A minibinder against a MarR-type helix-turn-helix protein

The binder covered a surface on the target, an HTH MarR-type domain-containing protein from Actinomycetes, where a hydrophobic patch built around a tryptophan and a phenylalanine lay between two positively charged flanks. All structures and binding outcomes described here were computed, not measured.

Target sequence: MQADDEPDHTLCPDVAALEVLTRTLVGIAWDSAHAAPPGVTFPQMRLLLVLQTLGRVPCSHLATALGVNASSVTRLADKLEAHGYLSRGTDAHNRSVVTVEVTAAGQRVVDEVLEVRHTAFRTILDQLPEEKRQSVTAAAHDLVRAAAESSVSPVGAL

Starting binder, 89 residues: MSDRKLMRMILALMIEAFDNQNEKPFEKAMKLVEKLTPKKRKEVRPLVEKYYNQYKGIKKKRKDPEDIKDELKFPKIYFTFFLRSLINE

The predicted pose of the binder on its target:
């Protein structure tokens, strides 16, 4: 059949829907990070959120996950350690390797920020009939699995 | 002037304002927002106002100039992300 449709400058409806969804989800994540305590800047809060996911890791791994250089991680970690939200240690198998982890106090800060985010998600989901809520949940799992099985590599968390 | 061209100008002004910590480009960006068609203005004005307010909040509550400079990179990144999404619609 003849392929005389519009040029490919028209975004497919399903890709367009994901773009709109992405704006909503990124907005919720960004807004929730501002629930951090007054002395914690956004880059410091972002570091805590990423570190909580990774657990105890070398500073170099954290720099890679955040997409920033080592000196930036050091400066942010110094600030967070001064707040009592991050602690440094050494690797058990290589004492020249500095590791970092979230402290109990840092975890409480992370939990408060995540609670704001989760409340926003619950508010949105509560607008849906139960069967639609289940369908959305299944679709979200499918998208995450498809992304994980592809060459798409999302940048570190917000 | 088209909405797309106006939005690109707004983006450039907001980036300038964040990079230089200068409020005059924010004022210019707000004037350009009012030249958008009603549909695009309804989407873009809240975005510009939100990120200008975040700029002001950061400037007010942080004392260390290095913390301010480092933190302002993030509203710049997220404003750019959101506005480019609207430009590409």
């Amino acid at each position: 059949m003849q392929a005389d449709d519009e040029p490919d400058h028209t975004l497919c409806p399903d890709v367009a829907a994901l773009e709109v969804l992405t704006r909503t989800l990124v907005g919720i994540a960004w807004d929730s990070a501002h629930a951090a305590p007054p002395g914690v800047t956004f880059p410091q809060m972002r570091l805590l959120l990423v570190l909580q996911t990774l657990g105890r890791v070398p500073c170099s791994h954290l720099a890679t996950a955040l997409g920033v250089n080592a000196s930036s991680v050091t400066r942010l970690a110094d600030k967070l350690e001064a707040h009592g939200y991050l602690s440094r240690g050494t690797d058990a198998h290589n004492r020249s390797v500095v590791t970092v982890e979230v402290t109990a106090a840092g975890q409480r800060v992370v939990d408060e920020v995540l609670e704001v985010r989760h409340t926003a998600f619950r508010t949105i989901l509560d607008q849906l009939p139960e069967e639609k809520r289940q369908s959305v949940t299944a679709a979200a799992h499918d998208l995450v699995r498809a992304a994980a099985e592809s060459s798409v590599s999302p940048v570190g968390a917000l | 002037m088209s909405d797309r061209k106006l939005m690109r100008m707004i983006l450039a002004l907001m980036i300038e304002a964040f990079d230089n910590q200068n409020e005059k480009p924010f004022e210019k960006a707000m004037k350009l927002v009012e030249k958008l068609t009603p549909k695009k203005r309804k989407e873009v004005r809240p975005l510009v106002e939100k990120y200008y307010n975040q700029y002001k909040g950061i400037k007010k509550k942080r004392k260390d100039p290095e913390d301010i400079k480092d933190e302002l990179k993030f509203p710049k990144i997220y404003f750019t992300f959101f506005l480019r999404s609207l430009i590409n619609e």

The binder's fourth helix laid F74, P75, Y78, F81 and F82 across the patch, which included target V26, W30, F42 and P43. Its third helix reached target W30 and D31. On one flank, binder D64, E66, D67 and D70 faced target R75 and K79; on the other, binder E89 paired with target R23. Each candidate was made from the best design so far, called the template.

The first candidate combined Y51F and F74Y, which made it a better predicted binder than the starting design. In the third helix, F51 still rested against target W30 but gave up the tyrosine's hydrogen bond. Y74 kept its contacts with target W30, F42 and P43 and lost the one with R46, while binder F81 and S85 gained contacts with target R23. These shifts did not show which change helped. Both entered the template.

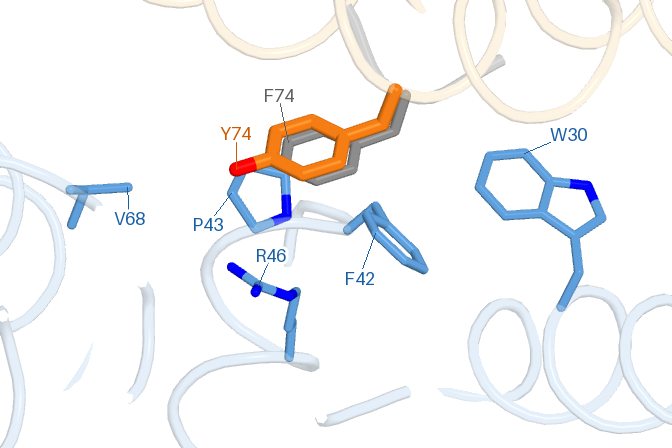
F74Y, with the old side chain gray, the new one orange, and target W30, F42, P43 and R46 blue. In every panel, a dashed line is a polar contact in that particular model; the description keeps to bonds found in a majority of the models.

With Q54D and Y74R, predicted binding got far worse, and no reliable bound arrangement emerged. Q54 had hydrogen-bonded to target W30, and Y74 had covered the hydrophobic patch. Burying charges there probably cost too much, since a charged group must shed tightly held water.

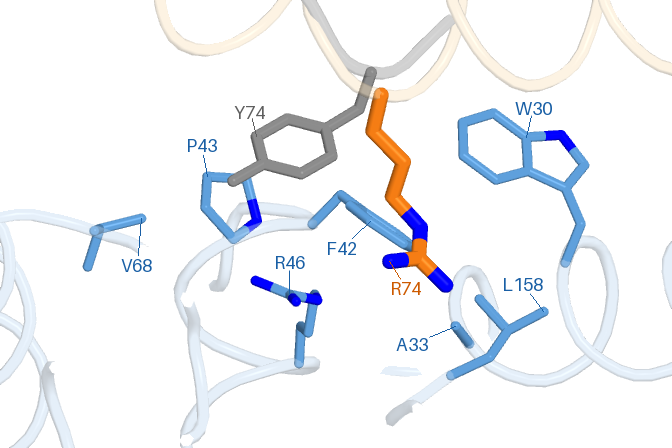
Y74R laid onto the template's pose, near target W30, F42, P43 and R46.

K50L, in the third helix, was a predicted setback. The lysine had formed a salt bridge with target D31, whereas leucine found no lasting partner. Contacts also shifted elsewhere, but the missing charge pair was the simplest explanation.

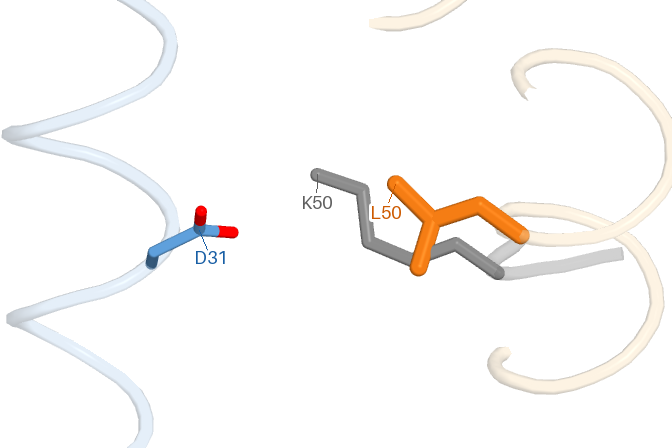
K50L beside target D31.

When E71K and Y78W were made, the binder was expected to bind far worse and could not be placed with confidence. E71 had nestled against target T41 and P43 and hydrogen-bonded to the backbone of target F42. Y78 had touched target V26, W30, F42 and L158. Lysine cannot accept a hydrogen bond as glutamate does, and tryptophan may have been too bulky; either could have been responsible.

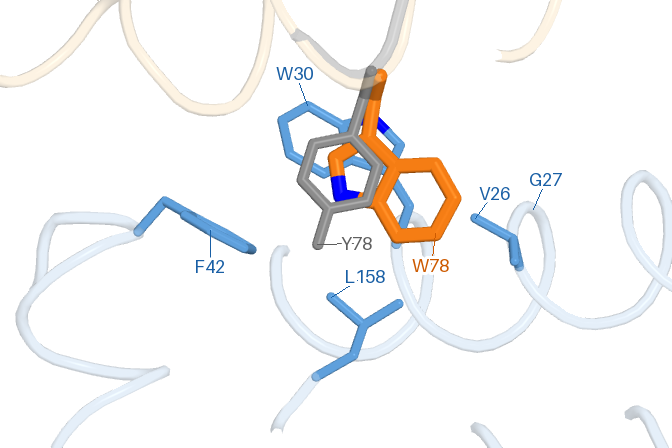
Y78W laid onto the template's pose, among target V26, W30, F42 and L158.

Engineered into the template, E71Y and E89Q greatly loosened predicted binding. The modelled complex was too uncertain to reveal new contacts. The pair removed both the carboxylate that met the backbone of target F42 and the charge that paired with target R23.

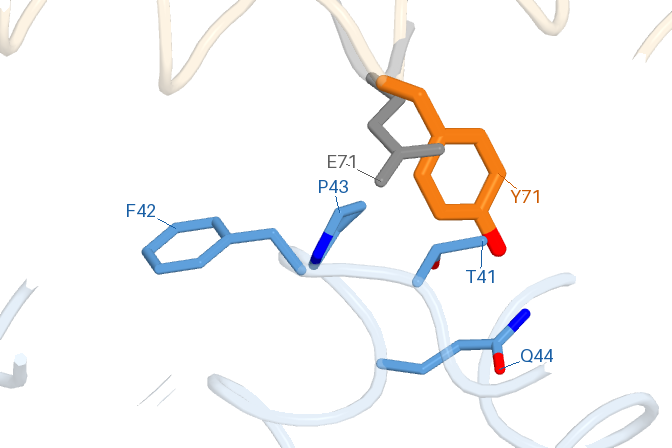
E71Y laid onto the template's pose, near target T41, F42, P43 and Q44.

With M1P and E89D in place, predicted binding rose. Position 1 made no steady contact with the target before or after, and the shorter aspartate at the binder's other end kept the salt bridge to target R23. The contacts therefore left the gain unexplained. Both changes were carried forward.

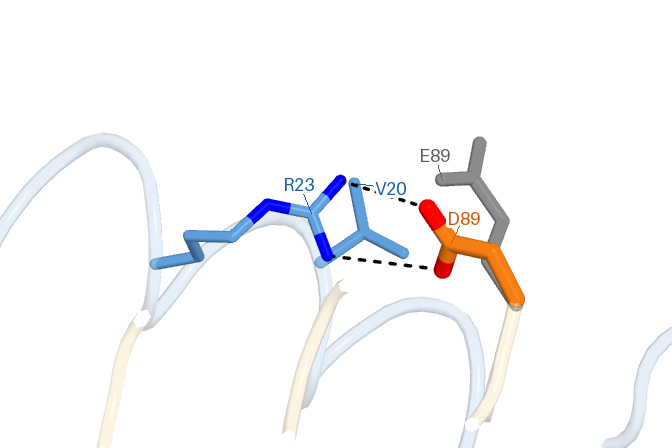
E89D beside target V20 and R23.

Relative to the template, K50R and E66R made a much poorer predicted binder. R50 preserved the salt bridge to target D31, but R66 put a positive charge beside target R75, where glutamate had supplied a negative one. Although new hydrogen bonds appeared elsewhere, the bridge from binder D64 to target K79 was among several contacts lost. Repulsion was the likelier cause, though neither change was tested alone.

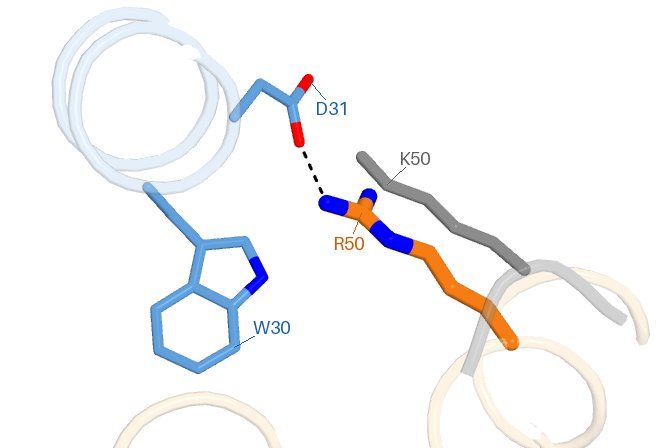
K50R near target W30 and D31.

When it came to Y52F, computed binding stayed about where it was. Neither ring at this third-helix position made steady contact with the target, so the hydroxyl probably mattered little to the interface. The template kept Y52.

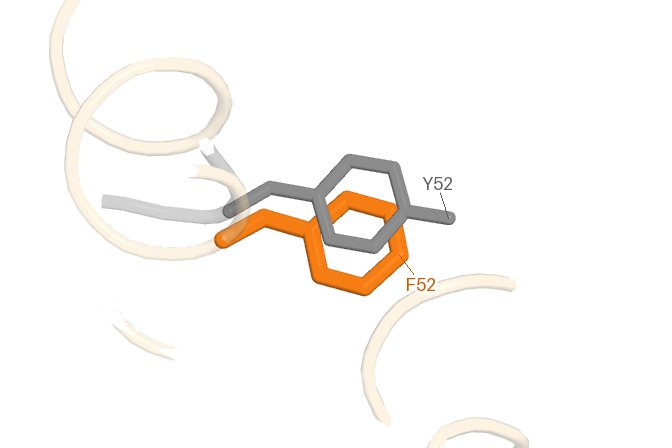
Y52F, with no target residue close enough to be drawn.

S85R together with D89I was a setback in the predictions. Near the end of the fourth helix, S85 had hydrogen-bonded to target R23. Arginine still touched that residue but traded the hydrogen bonds for a salt bridge to target E19, while I89 lost the bridge to target R23. The new pairing apparently did not repay those losses.

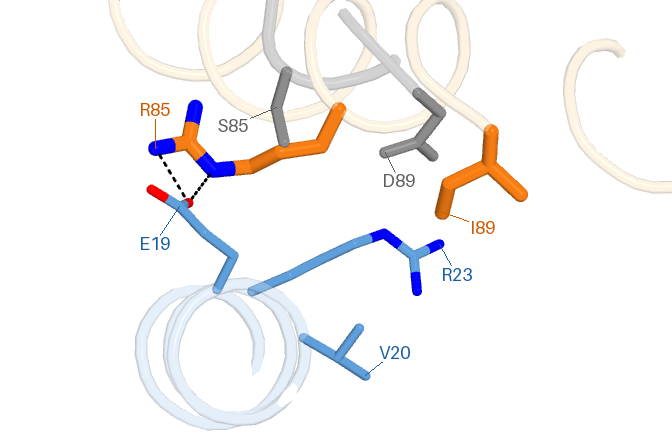
S85R and D89I near target E19, V20 and R23.

With Y74F made alone, the binder was expected to bind worse. Both rings touched target W30, F42 and P43, so the contacts offered no clear reason. This reversal did isolate position 74, however, and suggested that the tyrosine had contributed to the first candidate's gain.

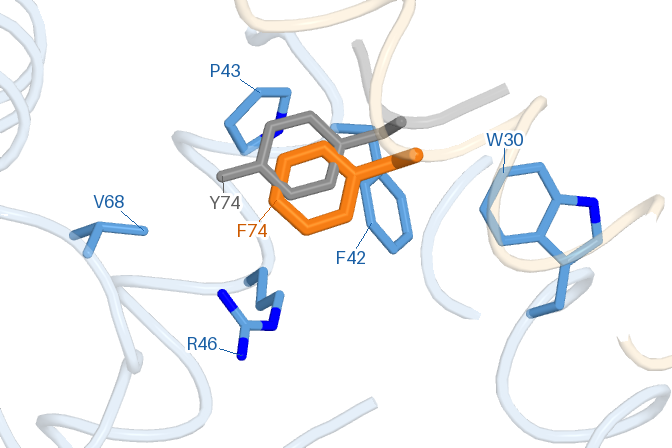
Y74F among target W30, F42, P43 and R46.

Introducing F82L and L86T into the fourth helix loosened modelled binding. F82 had spanned target R23, V26 and G27, but leucine reached only the arginine, which T86 merely grazed where L86 had packed against it. Binder Y78 also lost its contact with target F42 and gained a hydrogen bond to the backbone of target G27. The smaller side chains probably left this stretch poorly covered.

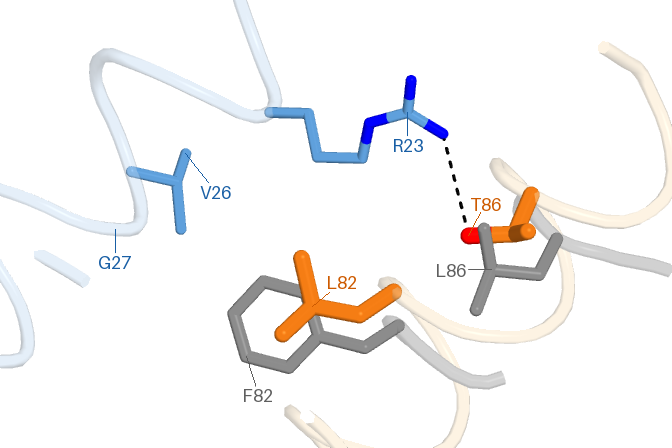
F82L and L86T beside target R23, V26 and G27.

With D89S in place, predicted binding stayed roughly level. Serine gave up the salt bridge and only brushed target R23, which implied that this terminal charge pair was dispensable. The template retained D89.

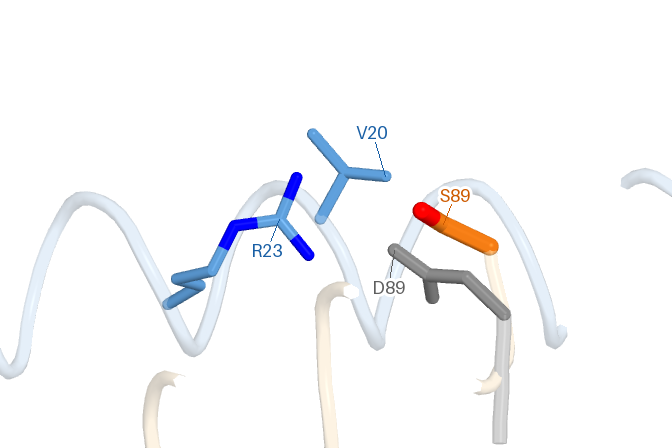
D89S near target V20 and R23.

F51Y and E71K produced a far poorer predicted binder than the template, with no trustworthy placement on the target. Tyrosine at 51 had sat against target W30 in the starting design, so suspicion fell mainly on K71 and the loss of glutamate's hydrogen bond to the backbone of target F42.

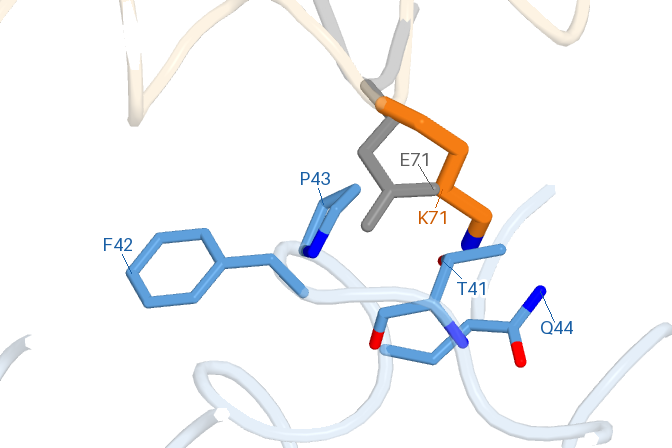
E71K laid onto the template's pose, near target T41, F42, P43 and Q44.

For Y74F paired with D89E, computed binding got far worse. F74 kept the tyrosine's packing partners and added target R46, and E89 still bridged to target R23, so the contacts did not account for the drop. Because Y74F alone had cost less, glutamate seemed to suit position 89 less well than aspartate, despite their shared charge.

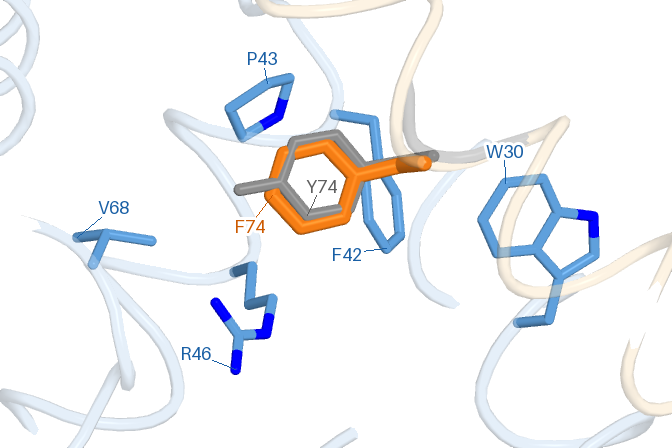
Y74F near target W30, F42, P43, R46 and V68.

E66P with E71T was a large predicted setback that left the binding arrangement unresolved. E66 had paired with target R75, and proline both removed that charge and risked disturbing the fourth helix. Threonine was probably too short to reach the backbone of target F42. Every candidate that replaced E71 had fared this way, though always with a second change present.

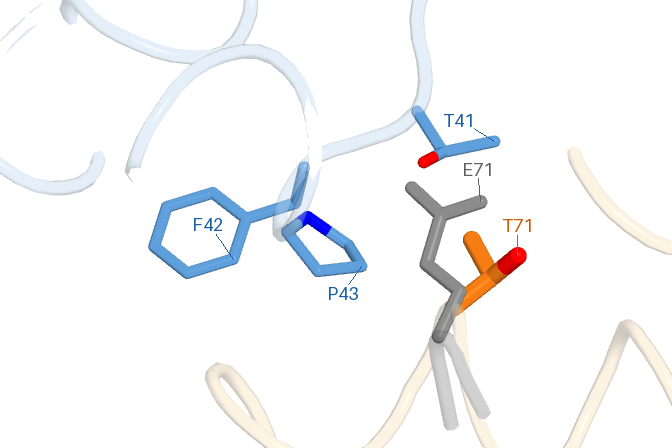
E71T laid onto the template's pose, beside target T41, F42 and P43.

Once P75L was made, the binder was expected to bind better. Leucine lay against target W30, as proline had. Nearby, binder D67 gained contact with target T41, binder D70 with target P43, and binder Y74 formed a hydrogen bond to target R46. Proline lacks the backbone NH that a regular helix uses, so replacing it may have let the fourth helix settle more closely. The change was kept.

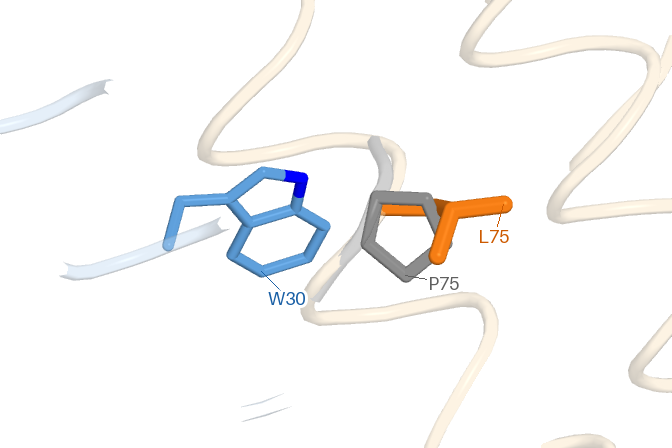
P75L beside target W30.

That candidate was the best overall. It carried M1P, Y51F, F74Y, P75L and E89D, and was predicted to bind far better than the starting design.

Final binder: PSDRKLMRMILALMIEAFDNQNEKPFEKAMKLVEKLTPKKRKEVRPLVEKFYNQYKGIKKKRKDPEDIKDELKYLKIYFTFFLRSLIND

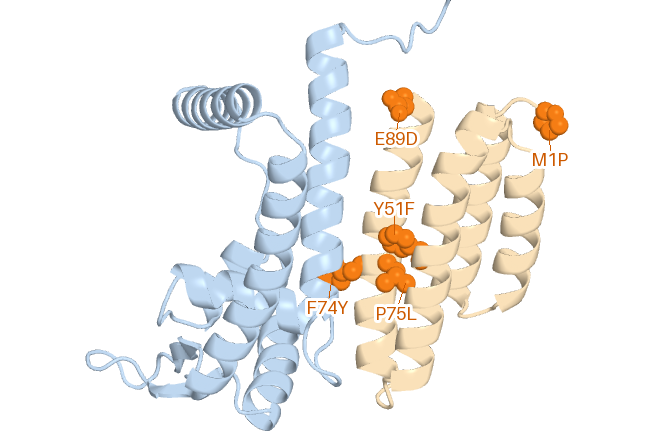
The final complex, with the target pale blue, the binder pale orange, and side chains that differ from the start as orange spheres.

For this target, the predictions favored a helix that covered the hydrophobic patch with large side chains: tyrosine over phenylalanine at 74 and leucine over proline at 75, alongside Y78, F81, F82 and L86. From the neighboring helix, F51 and Q54 met target W30, and lysine at 50, facing target D31, was preferred to leucine. Around the patch, they favored glutamate at 71 for the backbone of target F42, acidic residues facing target R75 and K79, and serine at 85 beside target R23. Position 89 accepted aspartate or serine, with glutamate apparently less suitable. They disfavored charges on the patch, a positive residue opposite target R75, smaller side chains at 82 and 86, and replacements of E71, although these cautions rested on paired changes.